# Editing a nanobody against a putative addiction module antidote protein

The target is a putative addiction module antidote protein from Gammaproteobacteria.

Target sequence, possibly a single domain of the protein: MKTQQFDVSKYLDNDEMIAEYLKVAIEENDMSYFMLALGNVAKAKGMTQIAKDTGLGRESLYKAISGASQPKLDTVSKILNAIGLSLDIKQGSVSH

Starting nanobody, numbered sequentially rather than by an antibody scheme: EVQLVESGGGLVQAGGSLRLSCVASGITGNLGYMAWYRQPPGNERDWVATIDLFLKFYADSVKGRFTVSRDNAKNTLYLQMNSLEPEDTATYYCWDQYRKIWGQGTLVTVSS

Structure prediction before any mutation:
Amino acid sequence: MKTQQFDVSKYLDNDEMIAEYLKVAIEENDMSYFMLALGNVAKAKGMTQIAKDTGLGRESLYKAISGASQPKLDTVSKILNAIGLSLDIKQGSVSH
Amino acid sequence: EVQLVESGGGLVQAGGSLRLSCVASGITGNLGYMAWYRQPPGNERDWVATIDLFLKFYADSVKGRFTVSRDNAKNTLYLQMNSLEPEDTATYYCWDQYRKIWGQGTLVTVSS
């Protein structure tokens, strides 16, 4: 018996919502969760197209977003670029 | 290790309300991608509602009647069920999509 699984990627259909979704996800300070969220966005945009744009094989892309591996920063950057986003450095709160 | 424990089930008359809770233990971060499923007697487990950060989604059969929410300070996921119908009778399960963990379930029985 197969339980019907909900797939949030089917509902990530607005670029502004996607950007806010990933912004909130990275602010959780849990990189494994961020990779899951990024994976949901990659599925929403199309895994085949993301694999082509990043130069990753589909299997490698699935492994990167599954939470079963720790992808390199280069891999994360490539996936973000493929969905129209980029990494940015923002000054955080600092205590002296 | 992470564990999910549902509570709040019981017997209620049609038109009534119940609030289910799912307490997560062993969590080292906020609850992220969580869902409620239900399994009617003798049937397959069906999706009910999902919460992912600020996004909330509902199965058509429960829209307008059920509300999913969470309290990160208590590591607790909630399902507010209003206007219950006999067809809502099921064992309700909490699901952590990120960690791939099911709770043990809590039985809801809605009588005519």

No experiment stands behind the structures or binding outcomes below; all are computed predictions.

Mutant 1. Between L53N and the starting design, which is the best design so far, the predicted better binder is the starting design. The edit puts a polar amide in place of a hydrophobic leucine in the binder's CDR2 loop. Neither version settles into a reliable position on the target, so contacts cannot explain the difference. L53 stays.

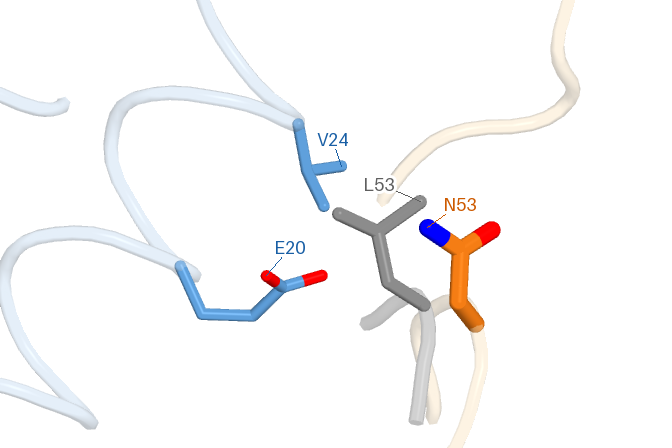
L53N near target E20 and V24, with the old binder laid onto the new pose, the old side chain gray, the new one orange and target residues blue. Each close-up shows one of several predicted models, with close polar atoms joined by dashes; only those that persist from model to model count as bonds in the text.

Mutant 2. With Y33H+K56I applied, predicted binding is enhanced over the best design so far. The binder had no dependable placement before, and now H33 in its CDR1 rests against target V8. I56 in CDR2 makes no lasting contact with the target. The smaller ring at 33 may fit more easily, or replacing the charged lysine may help indirectly, but the two effects cannot be separated. Both edits are carried forward.

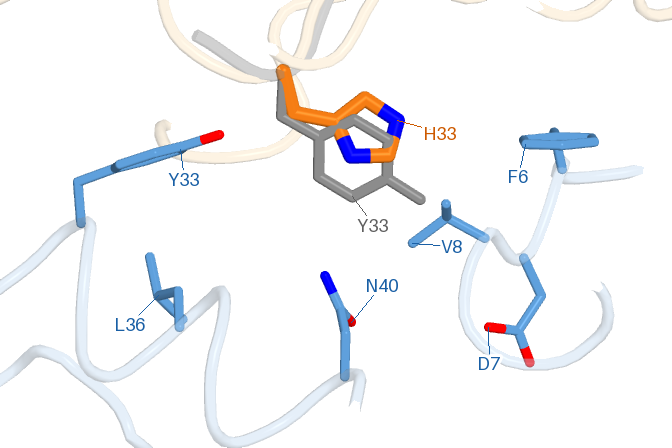
Y33H in the binder, with target F6, D7, V8, Y33, L36 and N40.

Mutant 3. For G32L, modelled binding improves relative to the best design so far. Glycine has no side chain, and at this CDR1 position it only grazes target Y33. Leucine lies against both Y33 and E28 of the target, and binder Y98 also gains contact with that tyrosine. The likely reason for the gain is that leucine fills empty space and covers part of an aromatic ring with nonpolar surface. G32L is kept.

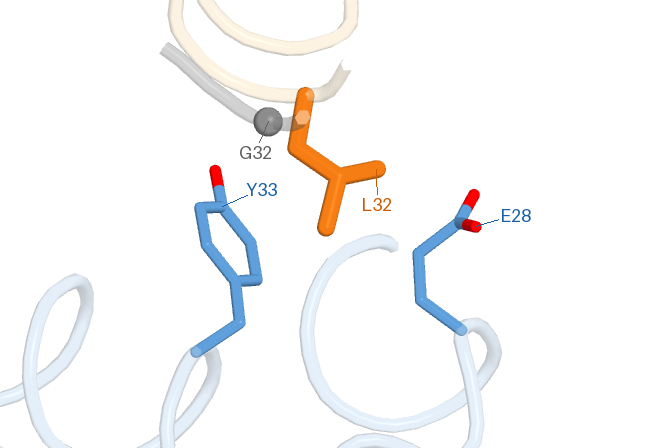
G32L beside target E28 and Y33.

Mutant 4. Against the best design so far, L32R+L53M is predicted to give a poorer binder. Where L32 touched target E28 and Y33, arginine forms salt bridges with E28 and D30 and still meets Y33. M53 retains the leucine's contacts with target Y21, V24, A25 and Y33. The contacts alone would not suggest a loss. Exposed salt bridges often gain little over hydration, and both new side chains have more flexibility to give up on binding, so either edit could be responsible. Neither is kept.

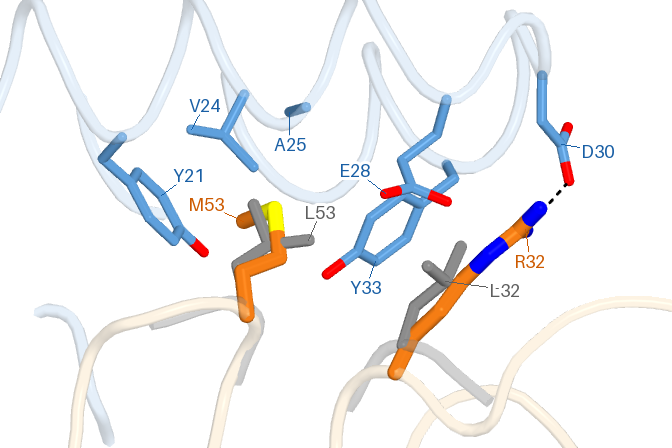
L32R+L53M among target Y21, V24, A25, E28, D30 and Y33.

Mutant 5. Of the best design so far and L55V+W95R, the former is expected to be the better binder by a wide margin. Binder L55 in CDR2 sat against target M17 and Y21, while W95 in CDR3 only brushed target Q5. The mutant no longer has a reliable binding position. Valine may be too short for the hydrophobic patch, or exchanging a large aromatic for a charge may disturb the nanobody itself. Both edits are dropped.

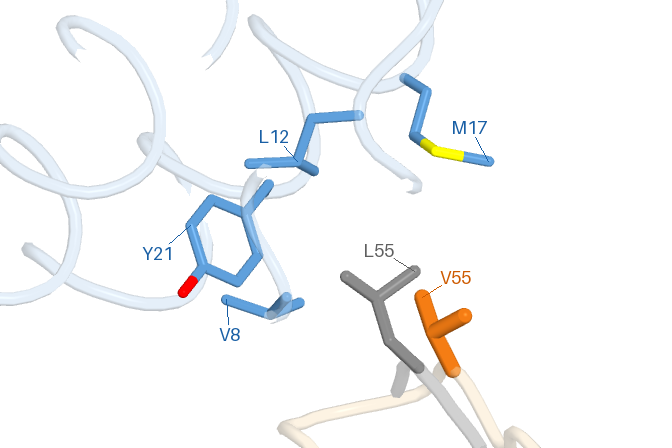
L55V with target V8, L12, M17 and Y21.

Mutant 6. With N30S+L55I applied, predicted binding falls far below that of the best design so far. Binder N30 in CDR1 had a hydrogen bond to target E28, and L55 lay against target M17 and Y21; now the complex cannot be placed with confidence. Serine may not reach E28. Isoleucine, like valine, branches next to the backbone, which could suit this loop poorly. That idea fits both mutants at 55, although each carries a second edit. N30 and L55 stay.

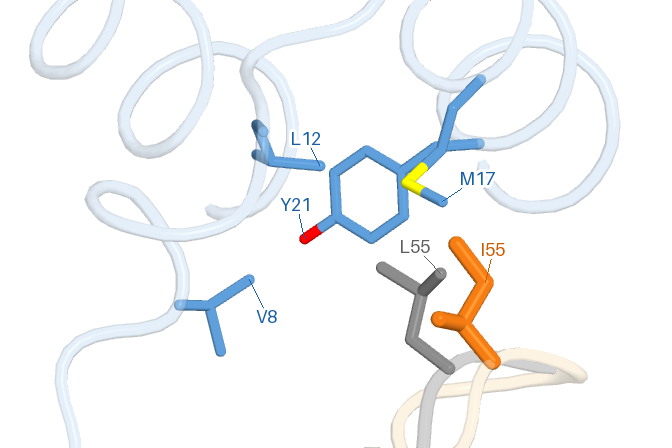
L55I with target V8, L12, M17 and Y21.

Mutant 7. For D52E+F57Y, computed binding is about level with the best design so far. In CDR2, glutamate preserves the aspartate's hydrogen bonds to target Y21 and Y33 and adds some packing against Y33. Y57 still meets target F6 and Y11 but loses the phenylalanine's contact with V8. A carboxylate and an aromatic ring remain in place, which probably explains the tie, though opposing effects could also cancel. The edits are not adopted.

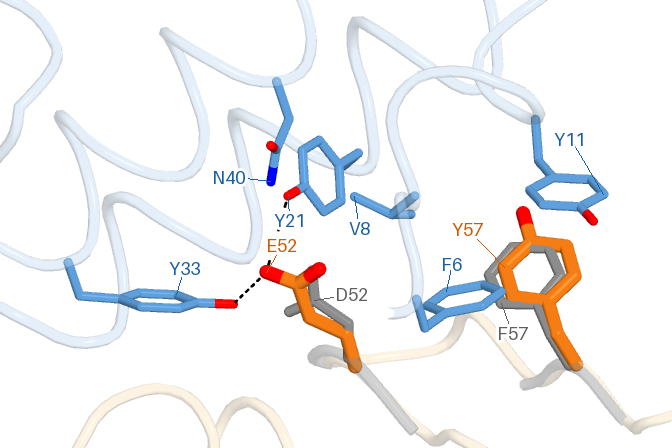
D52E+F57Y with target F6, V8, Y11, Y21, Y33 and N40.

Mutant 8. Against the best design so far, Q97E+Y98P is predicted to make a better binder. Both edits lie in CDR3, where position 97 only skims target Q5 before and after. Binder Y98 had a hydrogen bond to target D30 and spread across D30, S32, Y33 and L36; proline touches only Y33 and L36. A compact nonpolar residue may suit that hydrophobic pair, and proline may stiffen the loop, but the new charge at 97 could also contribute. Both are carried forward.

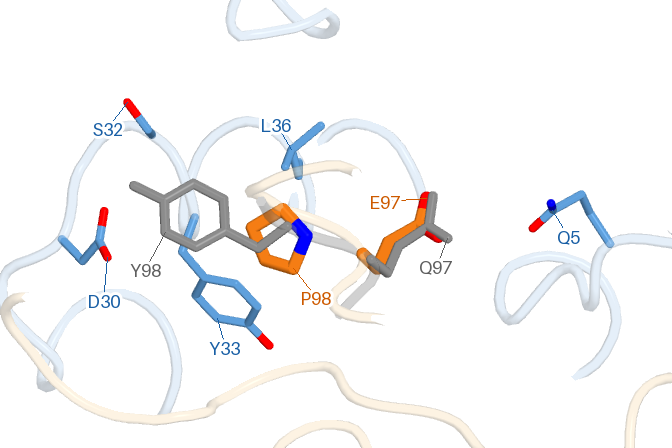
Q97E+Y98P near target Q5, D30, S32, Y33 and L36.

Mutant 9. Between D52L+F54Y and the best design so far, the model strongly favors the latter. Binder D52 had hydrogen bonds to target Y21 and Y33, and F54 rested on target E20, Y21 and V24. The mutant has no well-defined placement. Leucine cannot accept hydrogen bonds from the tyrosine hydroxyls, which is a plausible cause, though the hydroxyl added at 54 may also interfere. Neither edit is kept.

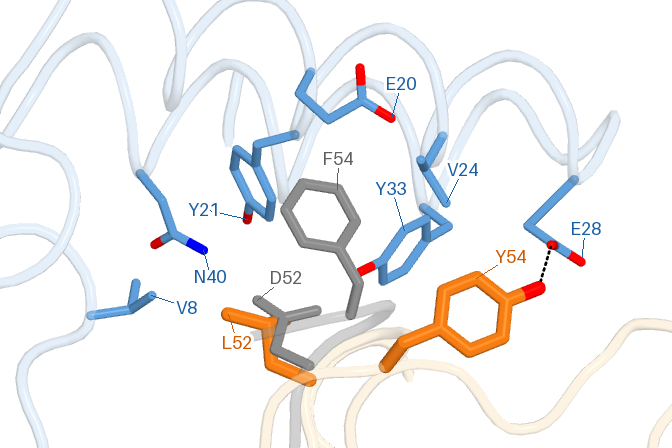
D52L+F54Y with target V8, E20, Y21, V24, E28, Y33 and N40.

Mutant 10. With L32F applied, binding is expected to be reduced from the best design so far. Phenylalanine keeps the leucine's contacts with target E28 and Y33 and extends to D30. Because this edit stands alone, it shows that a larger hydrophobic group is not automatically an advantage here. The rigid ring may fit less well, or may shield an acidic side chain from water without offering it a partner. L32 stays.

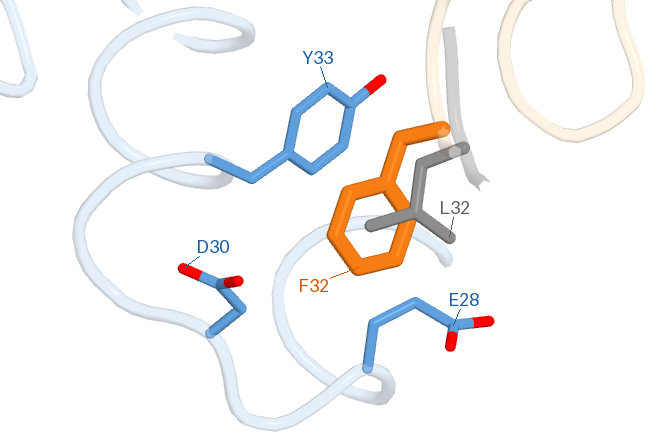
L32F beside target E28, D30 and Y33.

Mutant 11. For F57M, predicted binding deteriorates relative to the best design so far. Methionine touches target F6 and Y11, as phenylalanine did, but elsewhere binder Y37 loses target Q5 and binder L55 loses target M17. A flat ring probably sits against the two target aromatics more firmly than a flexible chain does, in keeping with the tolerance of tyrosine in mutant 7. F57 is retained.

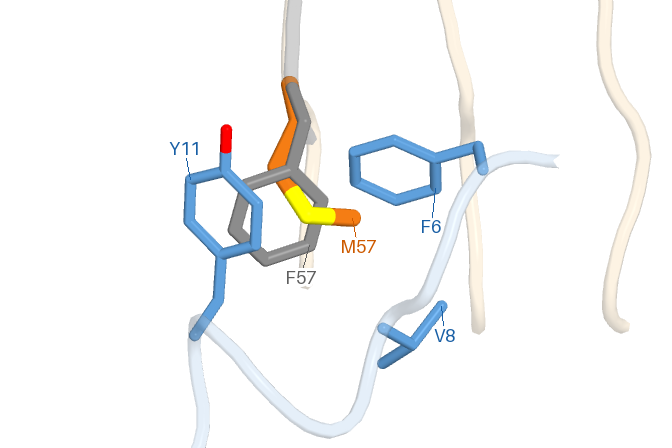
F57M with target F6, V8 and Y11.

Mutant 12. Against the best design so far, L32Y+L53M is predicted to leave a much poorer binder. Y32 keeps target E28 and Y33 and adds packing and a hydrogen bond with D30. M53 holds target V24 and Y33 but trades Y21 and A25 for E28, while binder P98 loses target Y33. The bulky ring may displace its neighbors, in line with the result for L32F, though methionine may share the blame. Both edits are discarded.

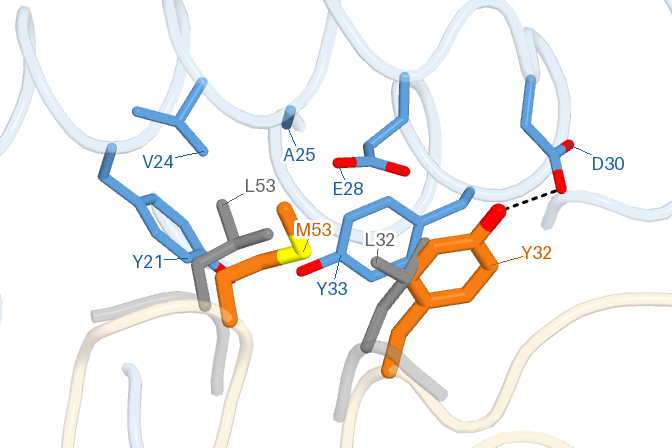
L32Y+L53M among target Y21, V24, A25, E28, D30 and Y33.

Mutant 13. Of the best design so far and L53I+F54L, the predicted better binder is the former. I53 meets the same target residues as leucine: Y21, V24, A25 and Y33. L54 retains target E20 and V24 but loses the phenylalanine's contact with Y21. Less coverage of this helix is a reasonable explanation, although the altered branching at 53 could matter too. Neither is kept.

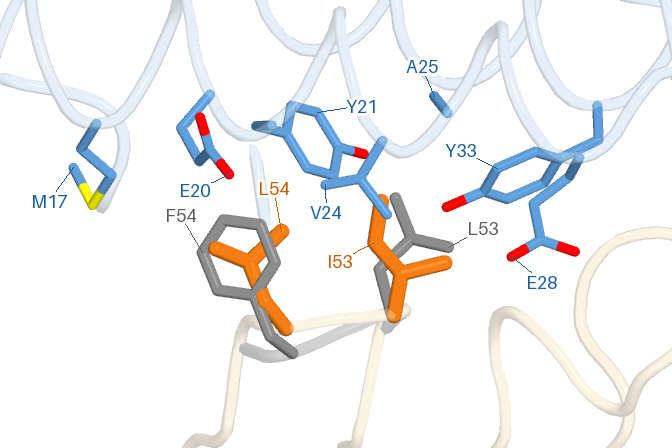
L53I+F54L with target M17, E20, Y21, V24, A25, E28 and Y33.

Mutant 14. With T50Y applied, modelled binding is greatly reduced from the best design so far. The small threonine in the binder's CDR2 sat against target F6, and with tyrosine there the binder finds no reliable position. This single edit suggests that there is too little room beside F6 for another ring. T50 stays.

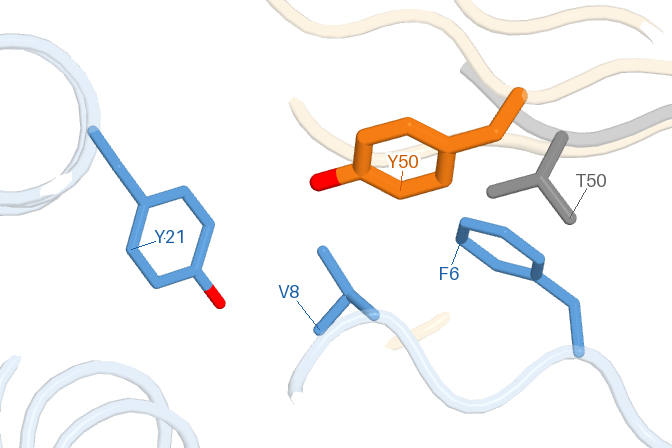
T50Y near target F6, V8 and Y21.

Mutant 15. For T50V+D52N, predicted binding declines relative to the best design so far. Valine, similar in size to threonine, still touches target F6. N52 keeps the hydrogen bond to target Y21 and gains contact with V8, but loses the bond to Y33. Binder H33 and L53 lose target V8 and Y33 respectively, while binder R45 gains a hydrogen bond to target T3 and D46 meets target Q4. A neutral amide may hold the tyrosine pair less well than a carboxylate, though the loss of threonine's hydroxyl is not tested separately. Both edits are dropped.

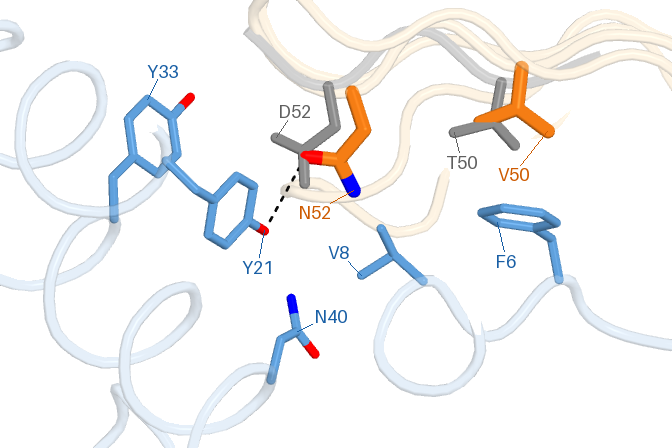
T50V+D52N with target F6, V8, Y21, Y33 and N40.

Mutant 16. Against the best design so far, P98L is predicted to give a better binder. Leucine keeps the proline's contacts with target Y33 and L36 and adds S32. Binder L53 gains target E28 and E97 gains target L36, while L55 lets go of target M17. Leucine probably covers this helix face more fully, and the gain suggests that proline's rigidity is not required. P98L is carried forward.

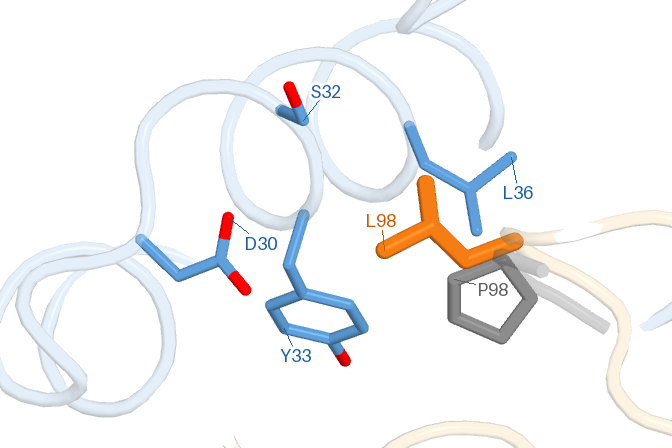
P98L beside target D30, S32, Y33 and L36.

Mutant 17. Between L32Q+L98Y and the best design so far, the latter is expected to bind far better. Q32 touches target E28 and Y33, as leucine did. Y98 keeps target S32, Y33 and L36 and adds packing and a hydrogen bond with D30. Binder L55 regains target M17, and E97 loses target L36. Both edits bring polar groups to the area around target Y33, where burying them may cost more than the new bond returns, but their shares are unknown. Neither is kept.

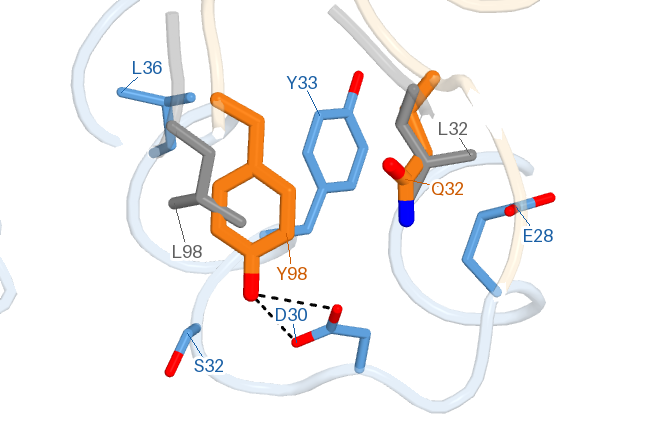
L32Q+L98Y with target E28, D30, S32, Y33 and L36.

The best design overall is mutant 16, which differs from the start by G32L+Y33H+K56I+Q97E+Y98L. It is predicted to bind far better than the starting nanobody, with moderate confidence in the modelled interface.

Final sequence: EVQLVESGGGLVQAGGSLRLSCVASGITGNLLHMAWYRQPPGNERDWVATIDLFLIFYADSVKGRFTVSRDNAKNTLYLQMNSLEPEDTATYYCWDELRKIWGQGTLVTVSS

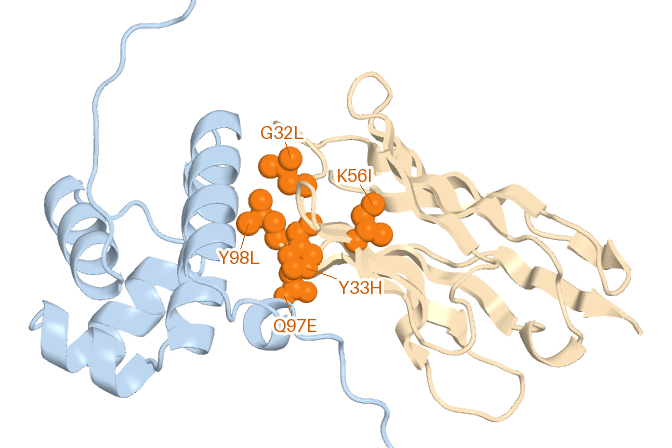
The final complex, with the target pale blue, the binder pale orange and the side chains that differ from the start as orange spheres.

For this target, the predictions favor nonpolar side chains of well-matched size around a polar anchor. That anchor is a carboxylate at binder position 52, hydrogen bonded to target Y21 and Y33. Leucines at binder 32 and 98 flank target Y33, and these two have the clearest support from single edits. Binder L53, F54 and L55 cover the helix bearing target Y21 and V24, and N30 hydrogen bonds to target E28, though the evidence for these comes mostly from paired edits. Target F6 is best met by a small residue at binder 50 and an aromatic ring at 57, which also reaches target V8 and Y11. Binder H33 and E97 add packing against target L36, and framework residues Y37, E44 and W47 meet the target's N-terminal stretch.

The predictions argue against bulk at binder 50, a ring at 32 and methionine at 57. Less certainly, they disfavor removing the charge at 52, replacing leucine with valine or isoleucine at 55, and putting polar side chains at 32 or 98. New salt bridges or hydrogen bonds to target D30 never accompany a predicted gain, so the models favor a close nonpolar fit around target Y33 over reaching for that charge.